# Side-chain changes in a minibinder against ferredoxin

The target was ferredoxin from *Saccharopolyspora kobensis*.

Target sequence: MSWSIEIDANTCIGSGMCAGVAPDQFELVEGYASAKQSQVEPSDEVVDAAESCPVEAILVKEVGSGRVIAPEE

Starting binder sequence: SNYNFYIFKYNLSALLQVQMGVSPEEADEILRGDSPEEVFYEVLDFFREAFGAEDIDRFEREYESVEFVDGNTLRIGANIIKLYRRLKRKHR

Modelled complex:
Amino acid sequence: MSWSIEIDANTCIGSGMCAGVAPDQFELVEGYASAKQSQVEPSDEVVDAAESCPVEAILVKEVGSGRVIAPEE
Amino acid sequence: SNYNFYIFKYNLSALLQVQMGVSPEEADEILRGDSPEEVFYEVLDFFREAFGAEDIDRFEREYESVEFVDGNTLRIGANIIKLYRRLKRKHR
């Protein structure tokens, strides 16, 4: 158990890419992105969701260290 | 489905407008295609103009054997957005 998901609600436009590429971890709630769990096991799909958000609303960090996993700067 | 194509175009339009500063009217013109395959090549042509051809041509070659179907439309859209990120980092 090692990654956290943060979604900037002010940035999210509800475009749905995250729910489409990572449906096990993301959903749209009332038209905006929501993480199904705030802490998740590492996966490529979570990285994909953060890296493919066209407005960069999703931030994934390693729990404990706070190291940013995605999106890469 | 039409839903996946809509999501595909909407996300690419948002990328163009929010991160690349393209006007709504120009984004509509760039994304004028009627299929995921048409829009894929239209966006790559725009990226080629903005970033030069080398990296875009290399990315495009990975799709020579790929069939554009509903089941992979959103993944292809995600891969285009990730390409933009690599190009942005390289041309920073």

All structures and effects described here were predicted by computation, not measured by experiment.

## 1. L15M + R92N

Introduced into the starting design, which served as the first reference, L15M + R92N produced a large loss in predicted binding. Leu15, in binder helix 1, had rested against target Pro54, which methionine only grazed. At the binder's C-terminus, Asn92 lacked the hydrogen bond from Arg92 to the backbone of target Glu73. Either change could have been responsible.

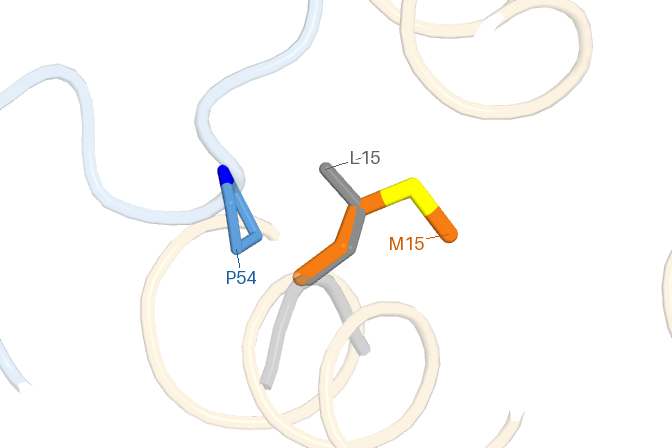
L15M beside target Pro54, with the old side chain in gray, the new one in orange and the target in blue. In every panel, a dashed line is a polar contact in that particular model; a bond that most other predictions lack is treated as absent in the text.

## 2. N11H + R75Q

In the presence of N11H + R75Q, modelled binding appeared greatly diminished. Binder Asn11 had hydrogen-bonded to target Ser15 and lain against Met17 and Pro54, while Arg75, in helix 5, had formed a salt bridge with target Asp48. The mutant could not be placed reliably, so its contacts were unknown. A bulkier ring at 11 and a missing charge at 75 were both plausible causes.

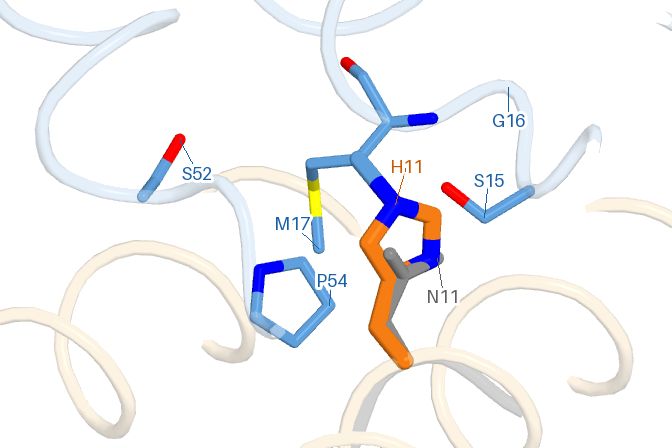
N11H with target Ser15, Gly16, Met17, Ser52 and Pro54.

## 3. R89H

With R89H in place, the binder underperformed the reference in the predictions. Arg89, in helix 5, had lain along target Glu72 and Glu73; histidine reached only Glu73, and binder Arg85 lost its salt bridge to target Glu51. A shorter, mostly neutral side chain probably suited the target's acidic tail less well.

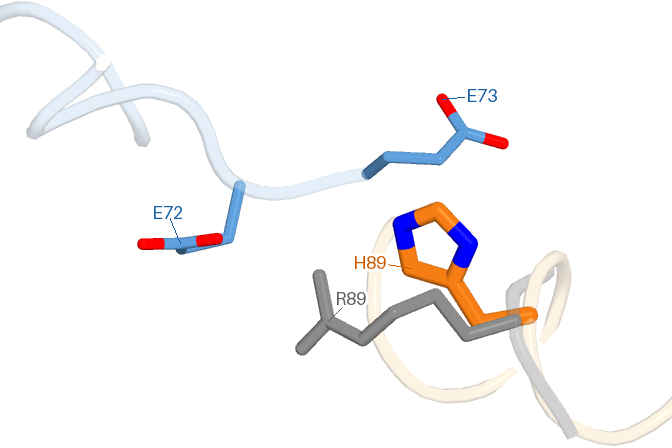
R89H with target Glu72 and Glu73.

## 4. I81E + R85L + K88S

I81E + R85L + K88S left the design a much weaker predicted binder. In the reference, binder Ile81 covered target Ser52 and Pro54, Arg85 formed salt bridges with target Glu51 and Glu56, and Lys88 skimmed Glu56. No dependable binding geometry emerged for the mutant. Adding a carboxylate while removing positive charges from helix 5 presumably clashed with this acidic surface.

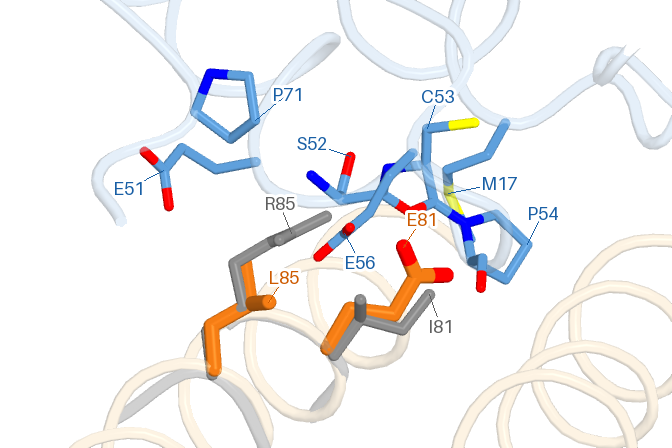
R85L and I81E laid onto the reference pose, near target Glu51, Ser52, Pro54 and Glu56.

## 5. Y10F + R75I

Introduced into the binder, Y10F + R75I gave a predicted affinity that was compromised. Phe10 kept the tyrosine's contact with target Ser15 and added Ile13, whereas Ile75 gave up the salt bridge to target Asp48 and found no lasting partner. The lost ion pair was the likelier cause, although it was not tested alone.

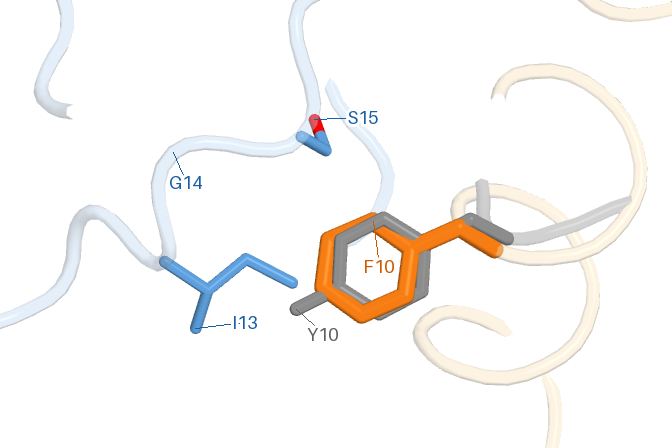
Y10F with target Ile13, Gly14 and Ser15.

## 6. Y10P + R75Y + R85K

Y10P + R75Y + R85K produced a large loss in computed binding. Binder Pro10 and Tyr75 no longer engaged target Ser15 and Asp48, respectively, and Lys85 kept the salt bridge to target Glu56 but not Glu51. Binder Asn11 also lost its hydrogen bond to the Ser15 backbone, perhaps because proline distorted helix 1.

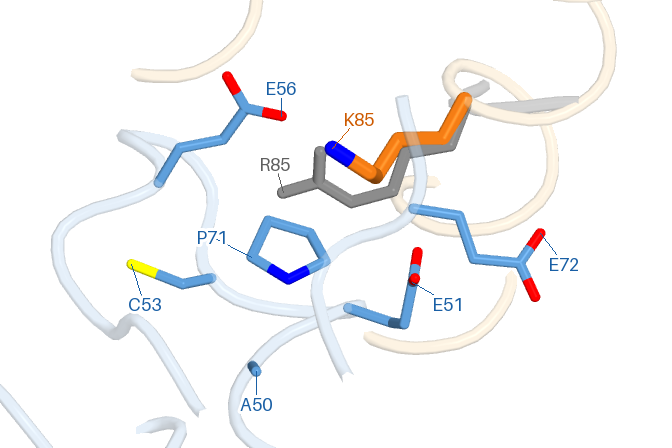
R85K with target Glu51, Glu56, Pro71 and Glu72.

## 7. N11S + K82R

In the presence of N11S + K82R, predicted binding appeared enhanced, and this mutant became the reference. Ser11 kept a hydrogen bond to target Ser15 and contact with Pro54, but gave up Met17 and the Ser15 backbone. Arg82, like lysine, paired with target Asp48 and lay against Glu51. Binder Ile7 and Ala14 gained contacts with target Gly16 and Ile13, respectively, suggesting that the smaller serine let helix 1 settle against this loop.

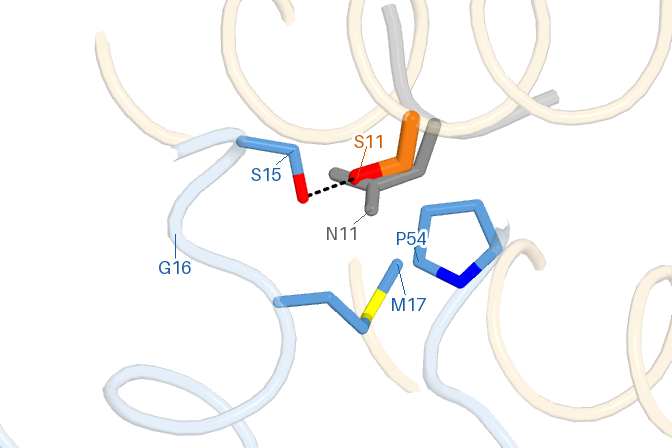
N11S with target Ser15, Gly16, Met17 and Pro54.

## 8. I7K + R82K + R92Q

With I7K + R82K + R92Q in place, the binder was predicted to underperform the reference. Ile7 had covered target Gly16 and Met17; lysine left Met17, met Ser15 and hydrogen-bonded to the Gly14 backbone. Binder Ser11 meanwhile lost its hydrogen bond to Ser15. Lys82 preserved the arginine's contacts and Gln92 shed only a marginal one, so suspicion fell mainly on position 7.

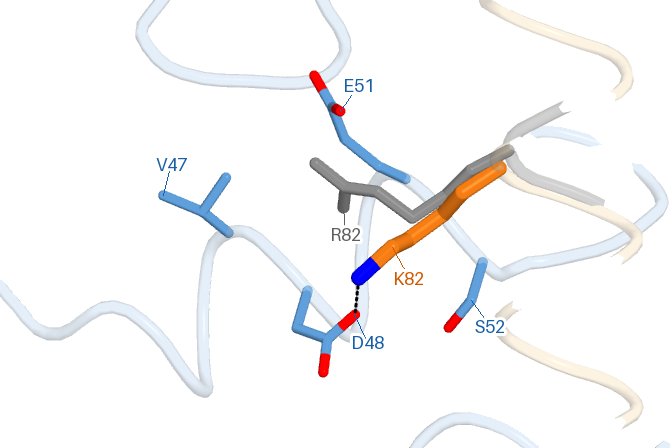
R82K with target Val47, Asp48, Glu51 and Ser52.

## 9. I81A + R89K

I81A + R89K left the design a far weaker binder in the model. Ala81 still touched target Ser52 but fell short of Pro54. Lys89 exchanged a faint contact with target Glu72 for a backbone hydrogen bond to Glu73. That new bond evidently did not compensate, and the loss of nonpolar cover over Pro54 was the more probable cause.

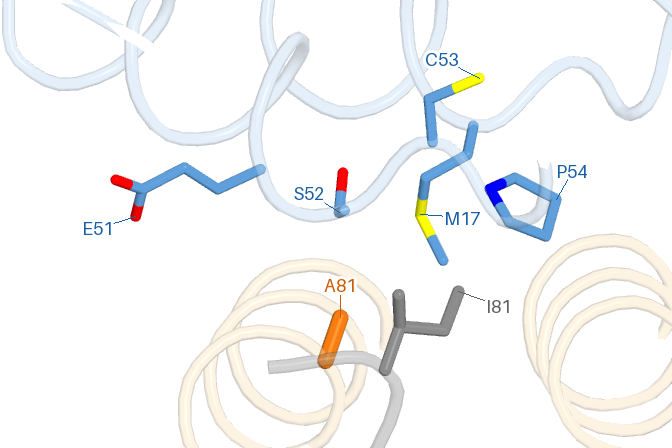
I81A with target Met17, Glu51, Ser52, Cys53 and Pro54.

## 10. I7A + R85N + R92W

I7A + R85N + R92W gave a computed affinity that was severely compromised. Ala7 withdrew from target Gly16 and Met17, and Trp92 found no stable partner. Arg85 had bridged target Glu51 and Glu56, touched Pro71 and bonded to the Glu72 backbone; the short, neutral Asn85 managed only a hydrogen bond to the Glu51 backbone. Both helices thus lost part of their hold.

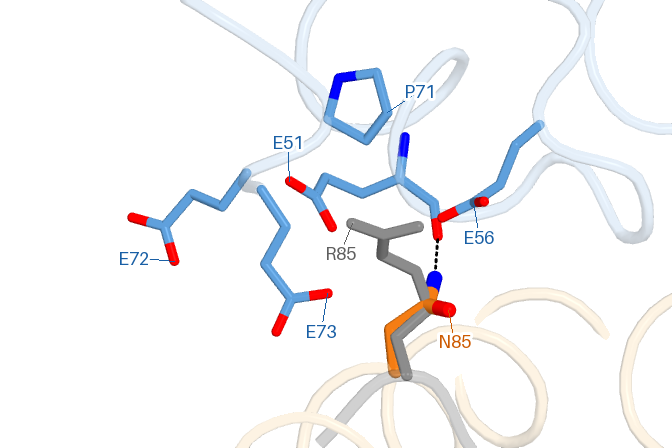
R85N with target Glu51, Glu56, Pro71, Glu72 and Glu73.

## 11. A14G + G77D + R92I

Introduced into the reference, A14G + G77D + R92I produced essentially no net change in predicted binding and was not retained. Gly14 loosened the alanine's contacts with target Ile13 and Pro54, Asp77 remained at the fringe of target Met17, and Ile92 lost a faint contact with target Glu73. Binder Tyr3 and Leu74 gained contact with Met17, possibly offsetting the losses. Arg92 appeared dispensable in this setting.

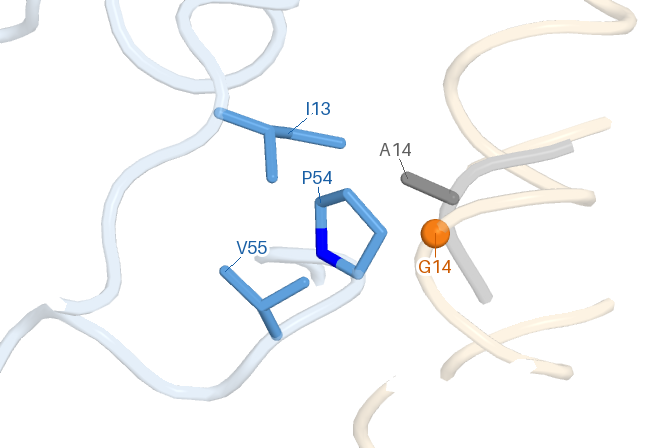
A14G with target Ile13, Pro54 and Val55.

## 12. I81F + R92K

In the presence of I81F + R92K, modelled binding appeared sharply diminished. Phe81 kept target Ser52 and Pro54 and added Glu51, while Lys92 made no persistent contact. In helix 1, however, Tyr10 lost a hydrogen bond to the backbone of target Ile13, Ser11 left Pro54 and Ala14 left Ile13. The larger ring may have wedged that helix away.

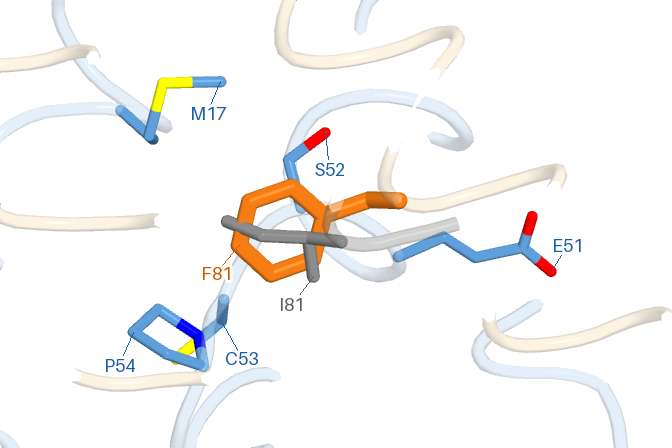
I81F with target Met17, Glu51, Ser52, Cys53 and Pro54.

## 13. Y3P

With Y3P in place, the binder fell short of the reference in the predictions. Neither residue at this position held a consistent contact with the target, so the contacts did not explain the result. Proline may have altered the start of helix 1.

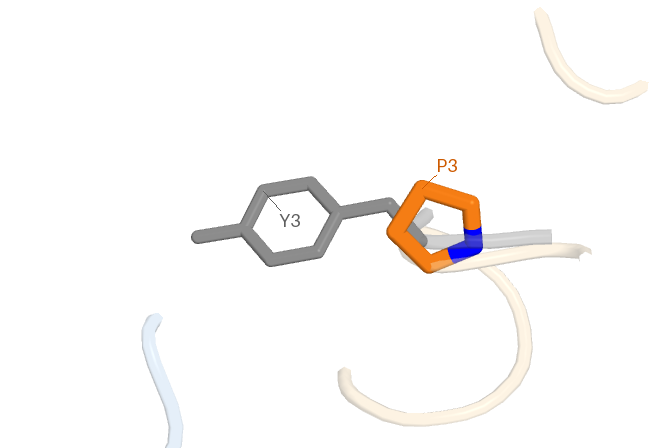
Y3P, with no target residue close enough to be drawn.

## 14. L15K

L15K left the design a weaker predicted binder. Lysine preserved the leucine's contact with target Pro54 and added a salt bridge to Glu56. However, binder Gln19 lost both its hydrogen bond to the Pro54 backbone and its contact with Glu56, and Ala14 left target Ile13. The new ion pair apparently cost more in neighboring interactions than it returned.

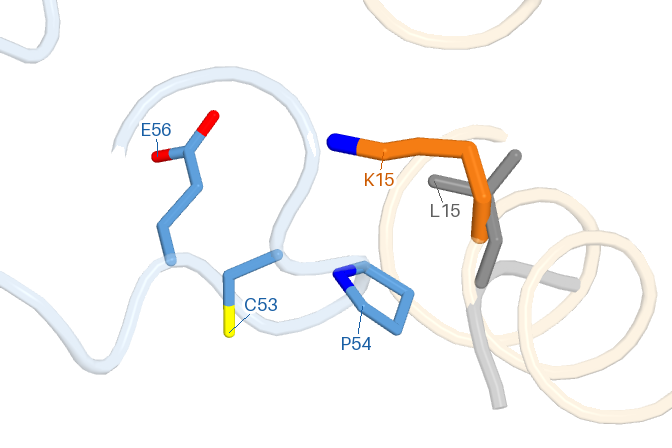
L15K with target Cys53, Pro54 and Glu56.

## 15. Q19M + R92F

Introduced into the binder, Q19M + R92F gave a greatly reduced predicted affinity. Met19 lay against target Val55 and Glu56 but could not donate the glutamine's hydrogen bond to the Pro54 backbone. Phe92 lost only a glancing contact with target Glu73. Since Arg92 had been replaced without net cost in mutant 11, the missing hydrogen bond was the likelier explanation.

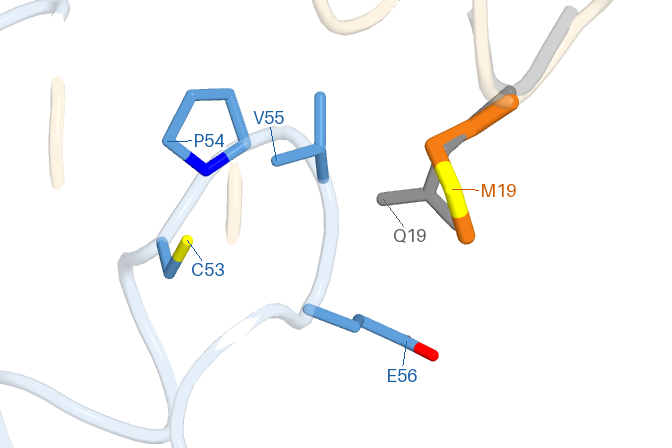
Q19M with target Cys53, Pro54, Val55 and Glu56.

## 16. Y10K

Y10K produced a gain in predicted binding and was carried forward as the reference. Lysine lay against target Ile13 and Ser15, as tyrosine had, but lacked its hydrogen bond to the Ile13 backbone. The contacts alone did not account for the gain; added positive charge near an acidic target may have helped.

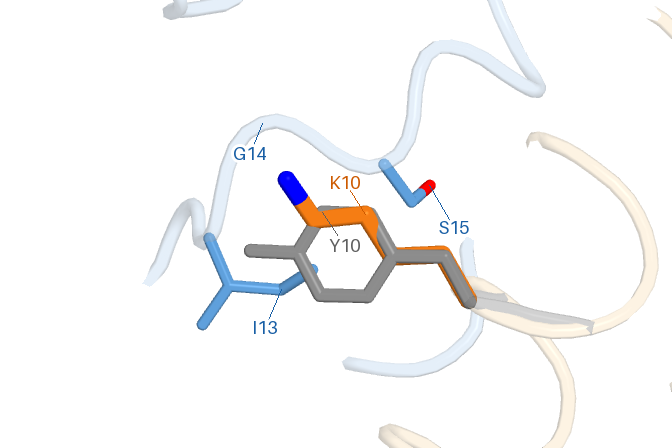
Y10K with target Ile13, Gly14 and Ser15.

## 17. V18S

In the presence of V18S, computed binding appeared diminished. Val18, in helix 1, had made a nonpolar contact with target Val55, which serine traded for a hydrogen bond to the Pro54 backbone. The hydrophobic pairing seemed to be worth more, perhaps because a hydroxyl must shed water before it can bond.

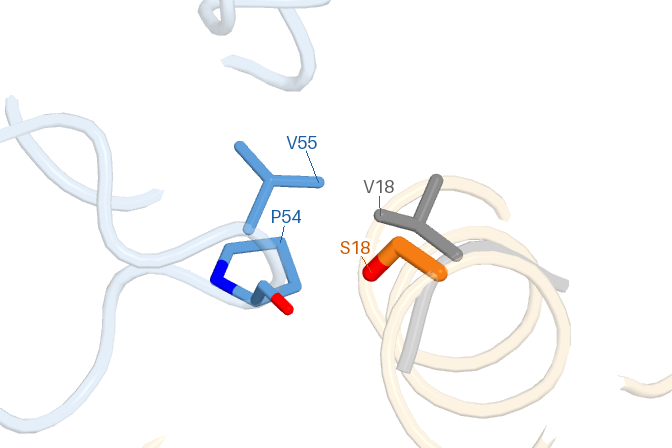
V18S with target Pro54 and Val55.

## 18. E26R + R82K + K88R

With E26R + R82K + K88R in place, the binder was predicted to outperform the reference and replaced it. Lys82 maintained the salt bridge to target Asp48, and Arg88 that to target Glu56. Position 26, in helix 2, stayed clear of the target before and after. Its charge reversal may have improved long-range attraction, but no individual change could be credited.

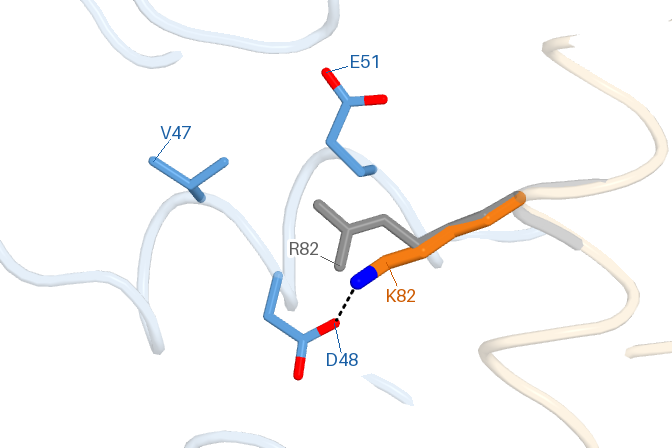
R82K with target Val47, Asp48 and Glu51.

## 19. L15F + R88Y

L15F + R88Y left the design a much weaker binder by prediction, and the reference stood. Phe15 still met target Pro54, but Tyr88 forfeited the salt bridge to target Glu56. Despite new contacts elsewhere, binder Lys10 and Ala14 left target Ile13, and Ile7 left Met17. Both the lost charge and crowding at position 15 may have contributed.

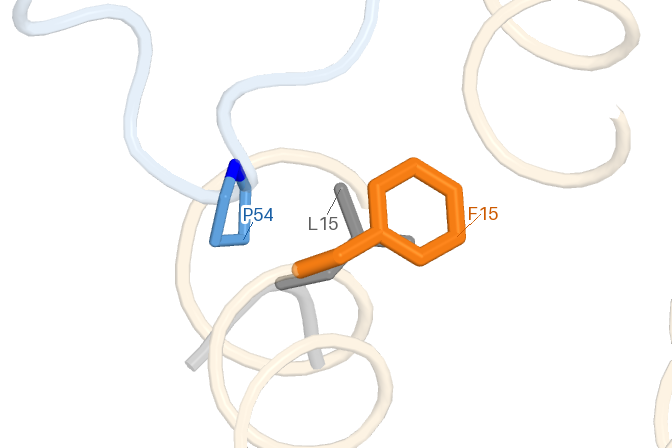
L15F with target Pro54.

## The final design

Mutant 18 was the best design overall, with a confidently modelled interface and far better predicted binding than the start. It carried Y10K + N11S + E26R + K88R, position 82 having returned to lysine.

Final binder sequence: SNYNFYIFKKSLSALLQVQMGVSPERADEILRGDSPEEVFYEVLDFFREAFGAEDIDRFEREYESVEFVDGNTLRIGANIIKLYRRLRRKHR

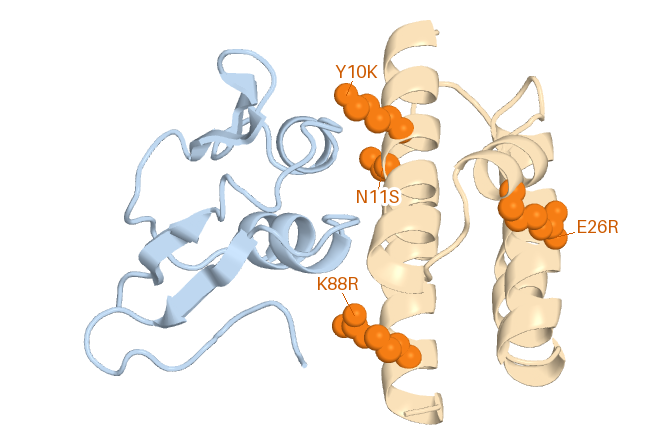
The final complex, with the target in pale blue, the binder in pale orange and side chains differing from the start as orange spheres.

## What the target asks of a binder

The predictions favored a close nonpolar fit around target Pro54 and Val55, supplied by binder Ala14, Leu15, Val18 and Ile81, with Gln19 hydrogen-bonding to the Pro54 backbone. Mutants with a smaller, larger or acidic residue at 81 all fared badly, though each carried other changes. New polar bonds from positions 15 and 18 did not make up for replacing their aliphatic side chains.

Along the target's Ile13 to Met17 stretch, the preferred binder residues were a hydrophobic Ile7, Lys10 rather than tyrosine, and a small hydrogen-bonding Ser11.

The target's acidic residues favored long, basic side chains on helix 5: Arg75 and lysine or arginine at 82 for Asp48, Arg85 for Glu51 and Glu56, Arg88 for Glu56, and Arg89 for the Glu72 and Glu73 tail. Binder position 92 appeared less demanding. The predictions argued against removing these helix 5 charges, placing proline in helix 1, or adding aromatic bulk beside target Pro54.